# Single and paired replacements in a helical minibinder against a cold-shock domain

## The starting design and how it sits

The target is a CSD (cold-shock) domain-containing protein from Alphaproteobacteria. Domains of this family typically bind single-stranded nucleic acids through exposed aromatic residues. The binder is a 90-residue helical minibinder. No binding was measured here: the structures and the effect of every replacement alike are a model's predictions.

Target sequence: MENHEGTVKFFNAERGFGFITPDGGGADVFVHISAVQRSGFEVLEPDQRLAFQTLPDRFGKGPKAINLSLLDGSASAGAPARDSAPSGDDDQPDLGDYNPE

Starting design: SPEDGLAHKMWAFISKRVPTKVASMIMNRIMRVVERARKGELKTVKEVEKALLRALKEINRKTGKVSKRLIRRILRKFIREYRKVLRAAQ

Computed backbone of the complex, before any changes:
Amino acid sequence: MENHEGTVKFFNAERGFGFITPDGGGADVFVHISAVQRSGFEVLEPDQRLAFQTLPDRFGKGPKAINLSLLDGSASAGAPARDSAPSGDDDQPDLGDYNPE
Amino acid sequence: SPEDGLAHKMWAFISKRVPTKVASMIMNRIMRVVERARKGELKTVKEVEKALLRALKEINRKTGKVSKRLIRRILRKFIREYRKVLRAAQ
């Protein structure tokens, strides 16, 4: 997993997706609203500065952003409920479709 | 989902060719057209293409950043990706 900092390019809360531009260059990174909410945000706003990680391209869909936190000094305890996580074998994207939809 | 794949591919193409604000406008209209088709409001690929064409022309009227040539390229790529969405829905 790679750690990144970047800027939200756009986010559509109604459709539940957006894109983040990494500071170091490279392709914009897709982010789904489920990853946003799991990180403690309700939605993202354009031009918002974030730290995030990427999952590799598993399905030919390109990298996805996970584990978001604020960069501008208001980063609260991002994922405090996961500090007890035994660093398990969870390379799976938690954006998965296991939720009954 | 197949629609997430379409969104990723279209963004990668569009964001390199127009300013970010214009790319965001185009993407929002693309995903609205896909939703209308999913709801049955647009029933054929031709209707979907026509709806997106109208949206792109409107964006160009407002911004001047989406030339006729770019519109054709966006539509061609969109239809290729949209057909993948249709196949996945079978």

In the computed complex, the first two helices of the binder cover an aromatic patch on the target. On helix 1, binder W11 lies against target K9, F10, F19 and D28 and hydrogen-bonds to D28. H8 sits by K61 and G62, with a hydrogen bond to the K61 backbone, and D4 rests on F30. On helix 2, T20 meets K9, S24 meets F10, M27 meets F10 and F17, and M31 meets F17. N28 hydrogen-bonds to target N12. Near target R15, E35 forms a salt bridge while R32 brings a like charge.

Each mutant below is compared with the baseline, the best design so far, and replaces it only if it is predicted to be better.

## M31V

This replacement exchanges methionine for valine on helix 2. For the binder in complex with the target, M31V is predicted to be an affinity-enhancing change, and it becomes the baseline. M31 touches only F17 of the target; V31 touches both F17 and R15. The pose shifts, so that binder A7 reaches F17, while E35 loses its salt bridge with R15 and R38 replaces R32 as the like charge nearby. Presumably a compact apolar side chain suits the space beside F17.

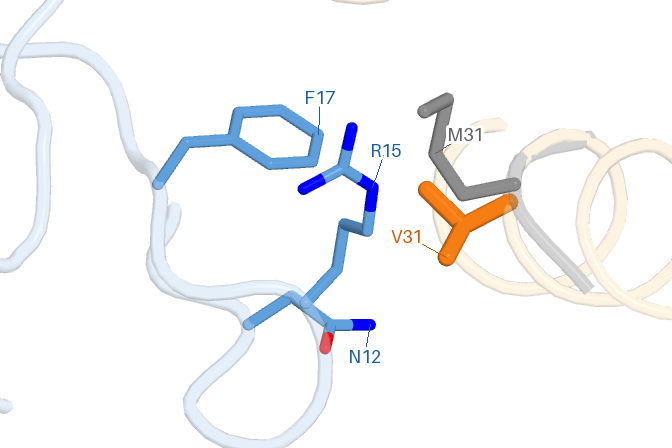
Close-up of M31V, the old binder laid onto the new pose, with the old side chain gray, the new one orange and target residues N12, R15 and F17 blue. These views use one predicted model apiece and draw its polar contacts as dashes; some don't hold up in repeat predictions, and the text doesn't count them.

## D4F/H8Y

Two helix 1 residues change together. When D4F/H8Y is introduced, the complex with the target is predicted to be tighter, and both replacements are carried forward. D4 meets only F30 of the target, whereas F4 spans F17, F30 and H32. H8 contacts F19 and G62 and hydrogen-bonds to the K61 backbone; Y8 gives these up and lies against F30 and K61. The likely gain is aromatic surface facing an aromatic patch, though the pair does not show which replacement matters more.

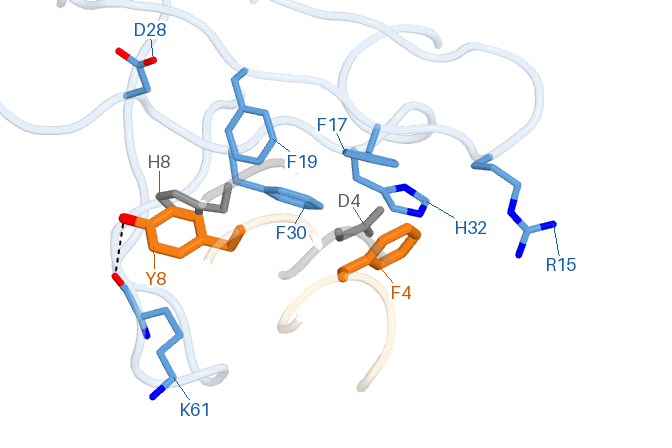
Close-up of D4F/H8Y, with target residues F17, F30, H32 and K61 among those drawn.

## T20K

Here threonine gives way to lysine at the start of helix 2. Of the two, the better predicted binder of the target is the baseline, which stands. T20 rests on target K9. K20 keeps that contact and adds a salt bridge with D28, yet the gain does not pay. One plausible reason is that the replacement sets a second positive charge against K9.

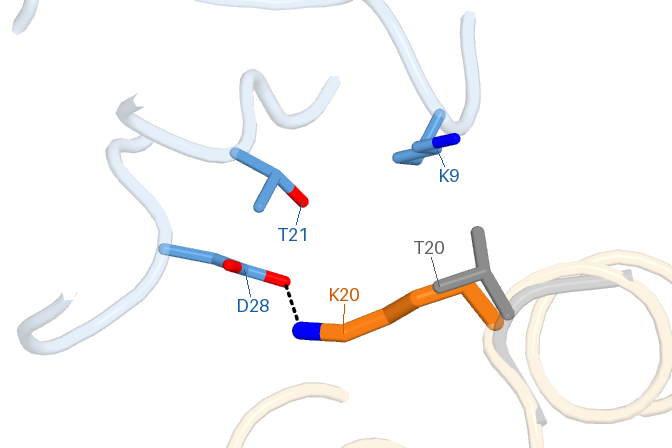
Close-up of T20K, the old binder laid onto the new pose, with target residues K9, T21 and D28 drawn.

## W11V

The central tryptophan of helix 1 becomes valine. The target is bound by a mutant that is predicted to associate far less readily than the baseline, so W11 is kept. W11 covers K9, F10, F19 and D28 of the target and hydrogen-bonds to D28; for V11 the model finds no dependable placement at all. Valine is probably too small to cover the same surface, and its side chain cannot hydrogen-bond.

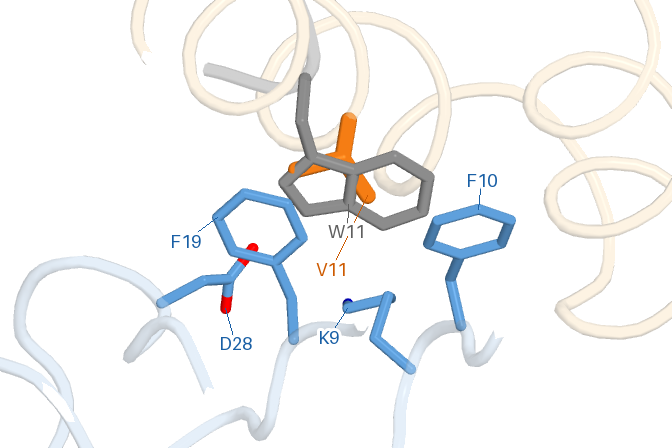
Close-up of W11V, with target residues K9, F10, F19 and D28 drawn.

## N28Y/R29Y

Two neighbours on helix 2 both become tyrosine. For the binder in complex with the target, N28Y/R29Y is predicted to be a strongly affinity-reducing change, and the baseline is unchanged. N28 lies against target F10 and hydrogen-bonds to N12, while R29 has no lasting contact. Neither tyrosine is placed with confidence. Losing the N28 contacts is the likelier cause, but the double mutant cannot separate the two replacements.

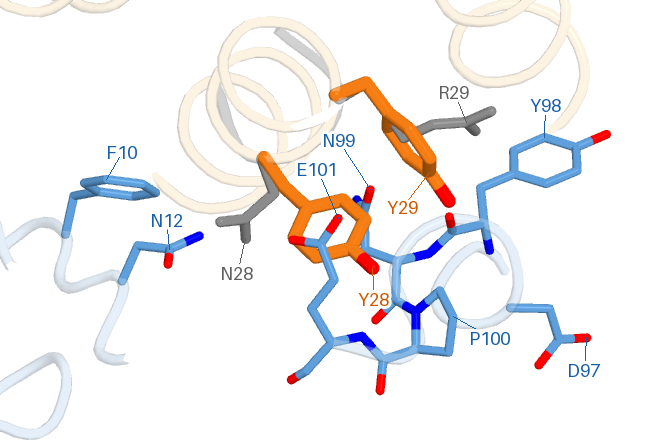
Close-up of N28Y/R29Y, the mutant laid onto the earlier design's pose, with target residues F10, N12 and Y98 among those drawn.

## S15N/E58Q

This mutant pairs a helix 1 replacement with one on helix 3. When S15N/E58Q is introduced, the complex with the target is predicted to be weaker, and the baseline stays. S15 only grazes target D28, whereas N15 hydrogen-bonds to it; position 58 touches nothing before or after. The contacts do not explain the loss, since the visible change is a gain.

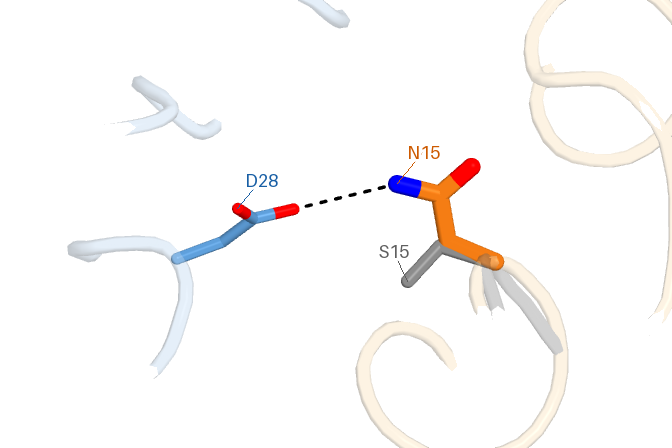
Close-up of S15N, the old binder laid onto the new pose, with target residue D28 drawn.

## N28D/K62R

Asparagine 28 becomes aspartate, alongside a lysine-to-arginine replacement on helix 3. Of the two, the better predicted binder of the target is the baseline, by a wide margin, and it stands. D28 of the binder keeps the hydrogen bond to target N12 but leaves F10. Elsewhere, A7 loses F17, M27 loses F10, and R32 comes close to R15. Position 62 makes no contact in either design. Reduced cover over F10 may contribute, though the replacements are not separated.

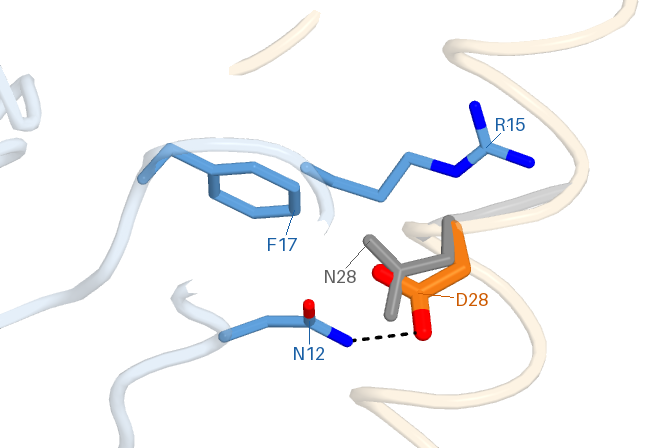
Close-up of N28D, the old binder laid onto the new pose, with target residues N12, R15 and F17 drawn.

## K21F/I59L

One replacement lies on helix 2 and the other on helix 3. The target is bound by a mutant that is predicted to associate far less readily than the baseline, which is retained. Neither position has a lasting contact with the target before or after, although the pose shifts. The contacts therefore offer no reason for so large a loss.

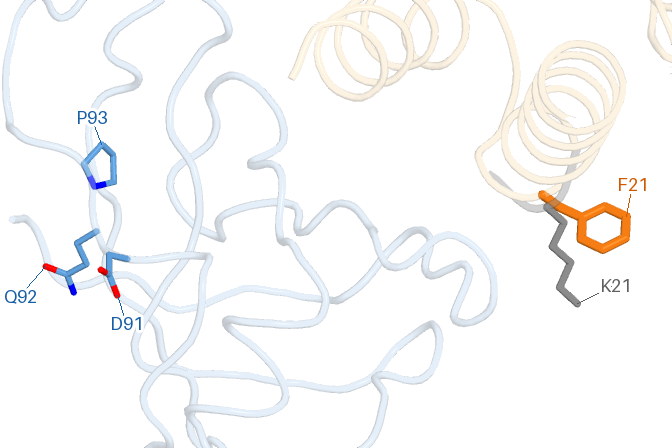
Close-up of K21F, with target residues D91, Q92 and P93 drawn.

## S1W/R38Q

The first residue becomes tryptophan, and an arginine at the far end of helix 2 becomes glutamine. For the binder in complex with the target, S1W/R38Q is predicted to be an affinity-reducing change, and the baseline holds. S1 just brushes target F59; W1 instead lies against R15. R38 brings a like charge near R15, while Q38 only skims it. On contacts alone this might look favorable, so the result is unexplained.

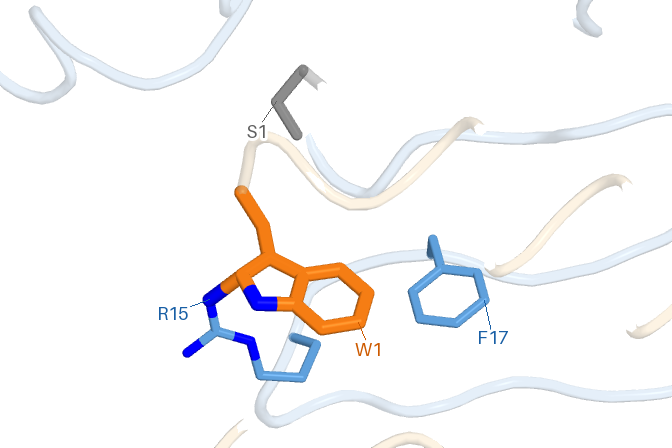
Close-up of S1W, the old binder laid onto the new pose, with target residues R15 and F17 drawn.

## K9W/R38W

Two basic residues of the binder become tryptophan. When K9W/R38W is introduced, the complex with the target is predicted to be weaker, and neither replacement is kept. Binder position 9 has no lasting contact in either design, and W38 has none where R38 sat near target R15. The pose shifts and Y8 leaves F30, a lost aromatic contact that may account for part of the result.

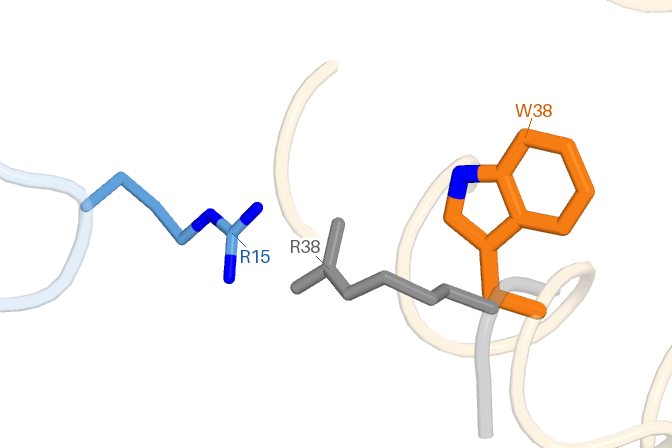
Close-up of R38W, with target residue R15 drawn.

## F4L/K9E

Phenylalanine 4 becomes leucine while lysine 9 becomes glutamate. Of the two, the better predicted binder of the target is again the baseline. F4 covers F17, F30 and H32; L4 retains only F30. Binder position 9 makes no lasting contact either way. Leucine's smaller, non-aromatic side chain probably covers this patch less well, but K9E could also play a part.

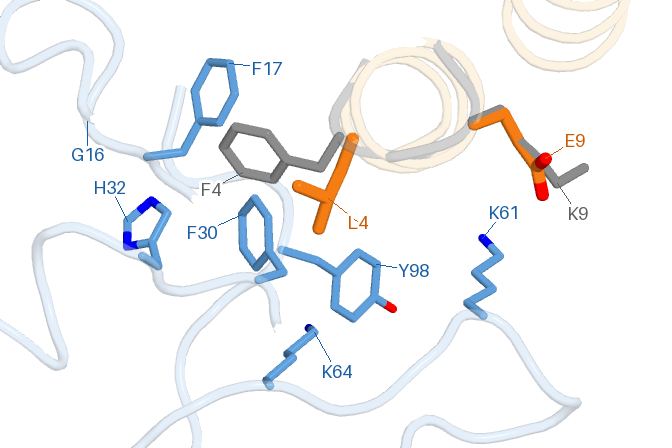
Close-up of F4L/K9E, with target residues F17, F30 and H32 among those drawn.

## F4N/K62R

Position 4 now receives asparagine, again with K62R on helix 3. The target is bound by a mutant that is predicted to associate less readily than the baseline, so F4 remains. N4 still meets F30 but exchanges F17 and H32 for D97 and Y98 of the target, and Y8 loses F30. Position 62 stays out of contact. A small polar side chain seems a poor substitute for an aromatic one here, with the usual caution about a paired change.

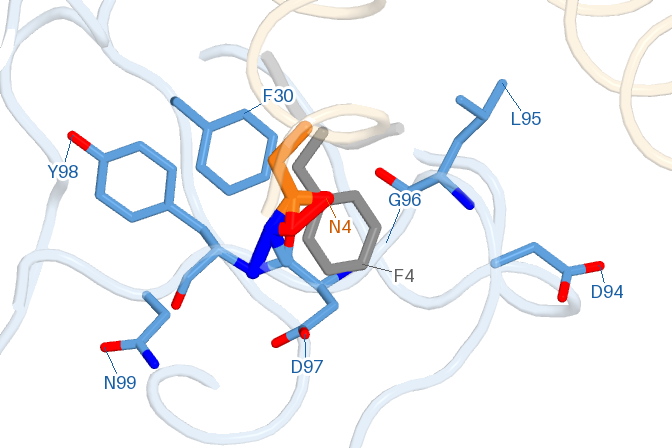
Close-up of F4N, the old binder laid onto the new pose, with target residues F30, D97 and Y98 among those drawn.

## Y8W/N28D

Tyrosine 8 becomes tryptophan, and N28D returns with this different partner. For the binder in complex with the target, Y8W/N28D is predicted to be a strongly affinity-reducing change, and the baseline stands. Y8 lies against F30 and K61; W8 moves to G62 and hydrogen-bonds to the backbone of target D28. Binder D28 trades its contacts with F10 and N12 for a salt bridge with R15, and A7 loses F17. The lost cover over aromatic residues may outweigh the new polar contacts, but neither replacement can be blamed alone.

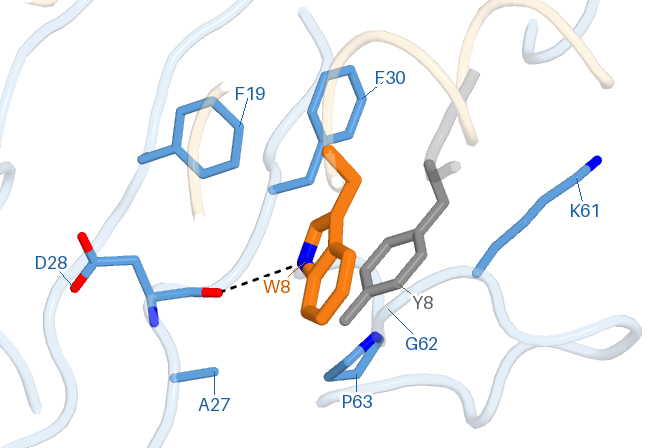
Close-up of Y8W, with target residues D28, F30, K61 and G62 among those drawn.

## F4L

Here the leucine replacement at position 4 stands alone. When F4L is introduced, the complex with the target is predicted to be weaker, and F4 is kept. L4 holds F17 and F30 but loses H32. With no second replacement involved, the result supports the inference that leucine offers too little surface, or the wrong kind, at this position.

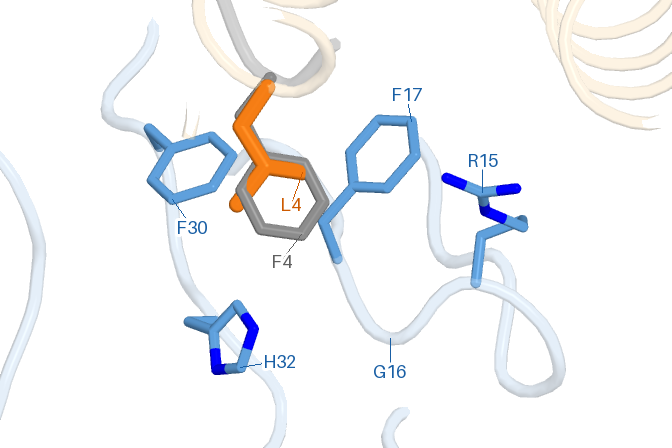
Close-up of F4L, with target residues F17, F30 and H32 among those drawn.

## S24N

On helix 2, serine becomes asparagine. Of the two, the better predicted binder of the target is neither, and the baseline is left as it was. Both side chains lie against F10, and N24 adds a hydrogen bond to the backbone of target K9. That extra polar contact evidently brings little net benefit in the model.

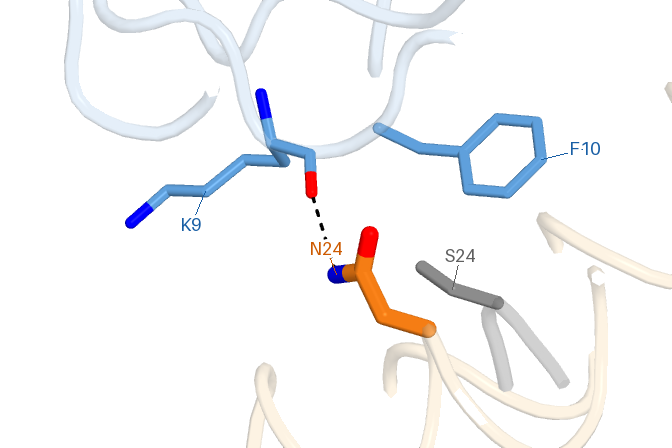
Close-up of S24N, with target residues K9 and F10 drawn.

## S1D/I59R

This mutant places a charge at each of two positions, one at the start of the chain and one on helix 3. The target is bound by a mutant that is predicted to associate less readily than the baseline, which is kept. S1 just brushes F59 and D1 just brushes K61; position 59 has no lasting contact in either design. Nothing in these contacts accounts for the loss.

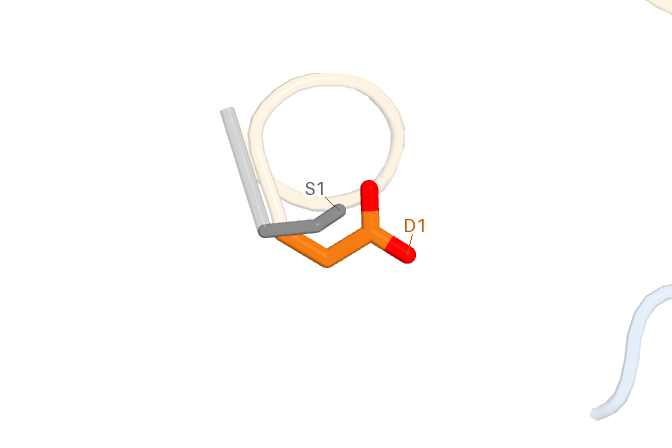
Close-up of S1D, where no target residue is close enough to be drawn.

## A7Y/V85L

Alanine 7 on helix 1 becomes tyrosine, together with a valine-to-leucine replacement on helix 4. For the binder in complex with the target, A7Y/V85L is predicted to be a strongly affinity-enhancing change, and both replacements enter the baseline. A7 and Y7 both contact F17, but tyrosine offers a much larger aromatic surface, a plausible source of the gain. Position 85 touches nothing on the target, though its share in the effect remains untested.

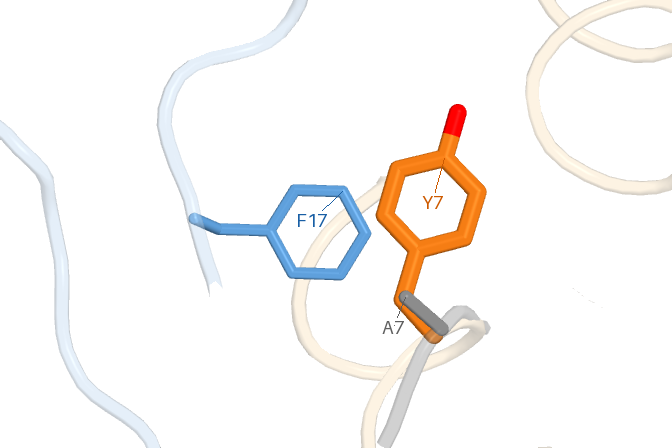
Close-up of A7Y, with target residue F17 drawn.

## F4Y

Position 4 is tested with tyrosine. When F4Y is introduced, the complex with the target is predicted to be no different, and F4 is retained. Y4 keeps all three contacts, with F17, F30 and H32, and adds a hydrogen bond to the backbone of R15. Preserving the aromatic cover probably matters more than the added polar contact.

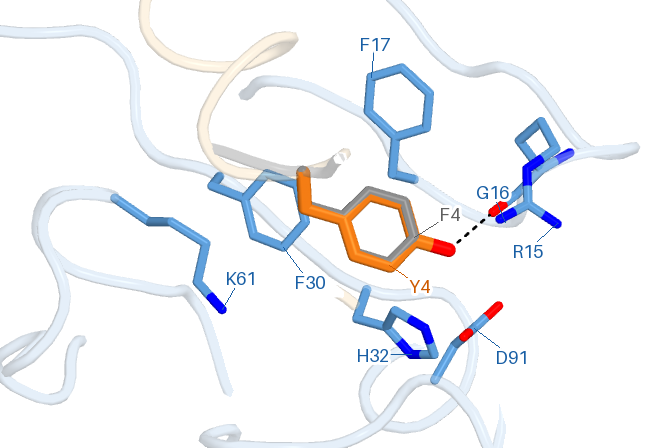
Close-up of F4Y, with target residues R15, F17, F30 and H32 among those drawn.

## The best design

The overall best design carries M31V, D4F/H8Y and A7Y/V85L, and is predicted to bind far better than the starting design.

Final design: SPEFGLYYKMWAFISKRVPTKVASMIMNRIVRVVERARKGELKTVKEVEKALLRALKEINRKTGKVSKRLIRRILRKFIREYRKLLRAAQ

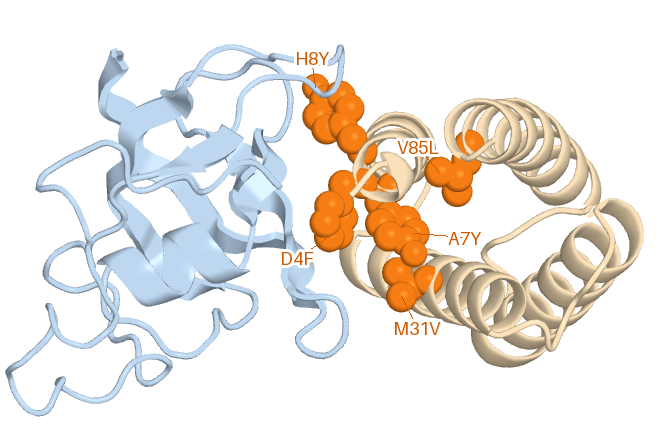
The whole final complex, with the target pale blue, the binder pale orange and the side chains that differ from the start shown as orange spheres.

## What this target wants from a binder

The predictions favor a broad aromatic face on helix 1. Position 4 wants an aromatic ring over F17, F30 and H32: phenylalanine and tyrosine are predicted to be equivalent, while leucine alone is weaker. Position 7 appears to favor tyrosine against F17, and position 8 tyrosine near F19, K61 and G62, although both arrived in paired changes. W11 should stay, since it covers K9, F10 and F19 and hydrogen-bonds to D28.

Helix 2 wants smaller, well-matched side chains: threonine at 20, serine or asparagine at 24, methionine at 27 and valine at 31. N28 is best left alone, as every mutant that alters it is predicted to be far weaker, though always with a second replacement present. Acidic E3 and E35 both form salt bridges with target R15 in the final model.

What to avoid is extra positive charge beside K9, and the loss of aromatic cover over F17 and F30. A new hydrogen bond or salt bridge is no guarantee of a gain, as T20K and S24N show. Nor are positions away from the interface free to change: K21F/I59L is predicted to cost a great deal for reasons the contacts do not reveal.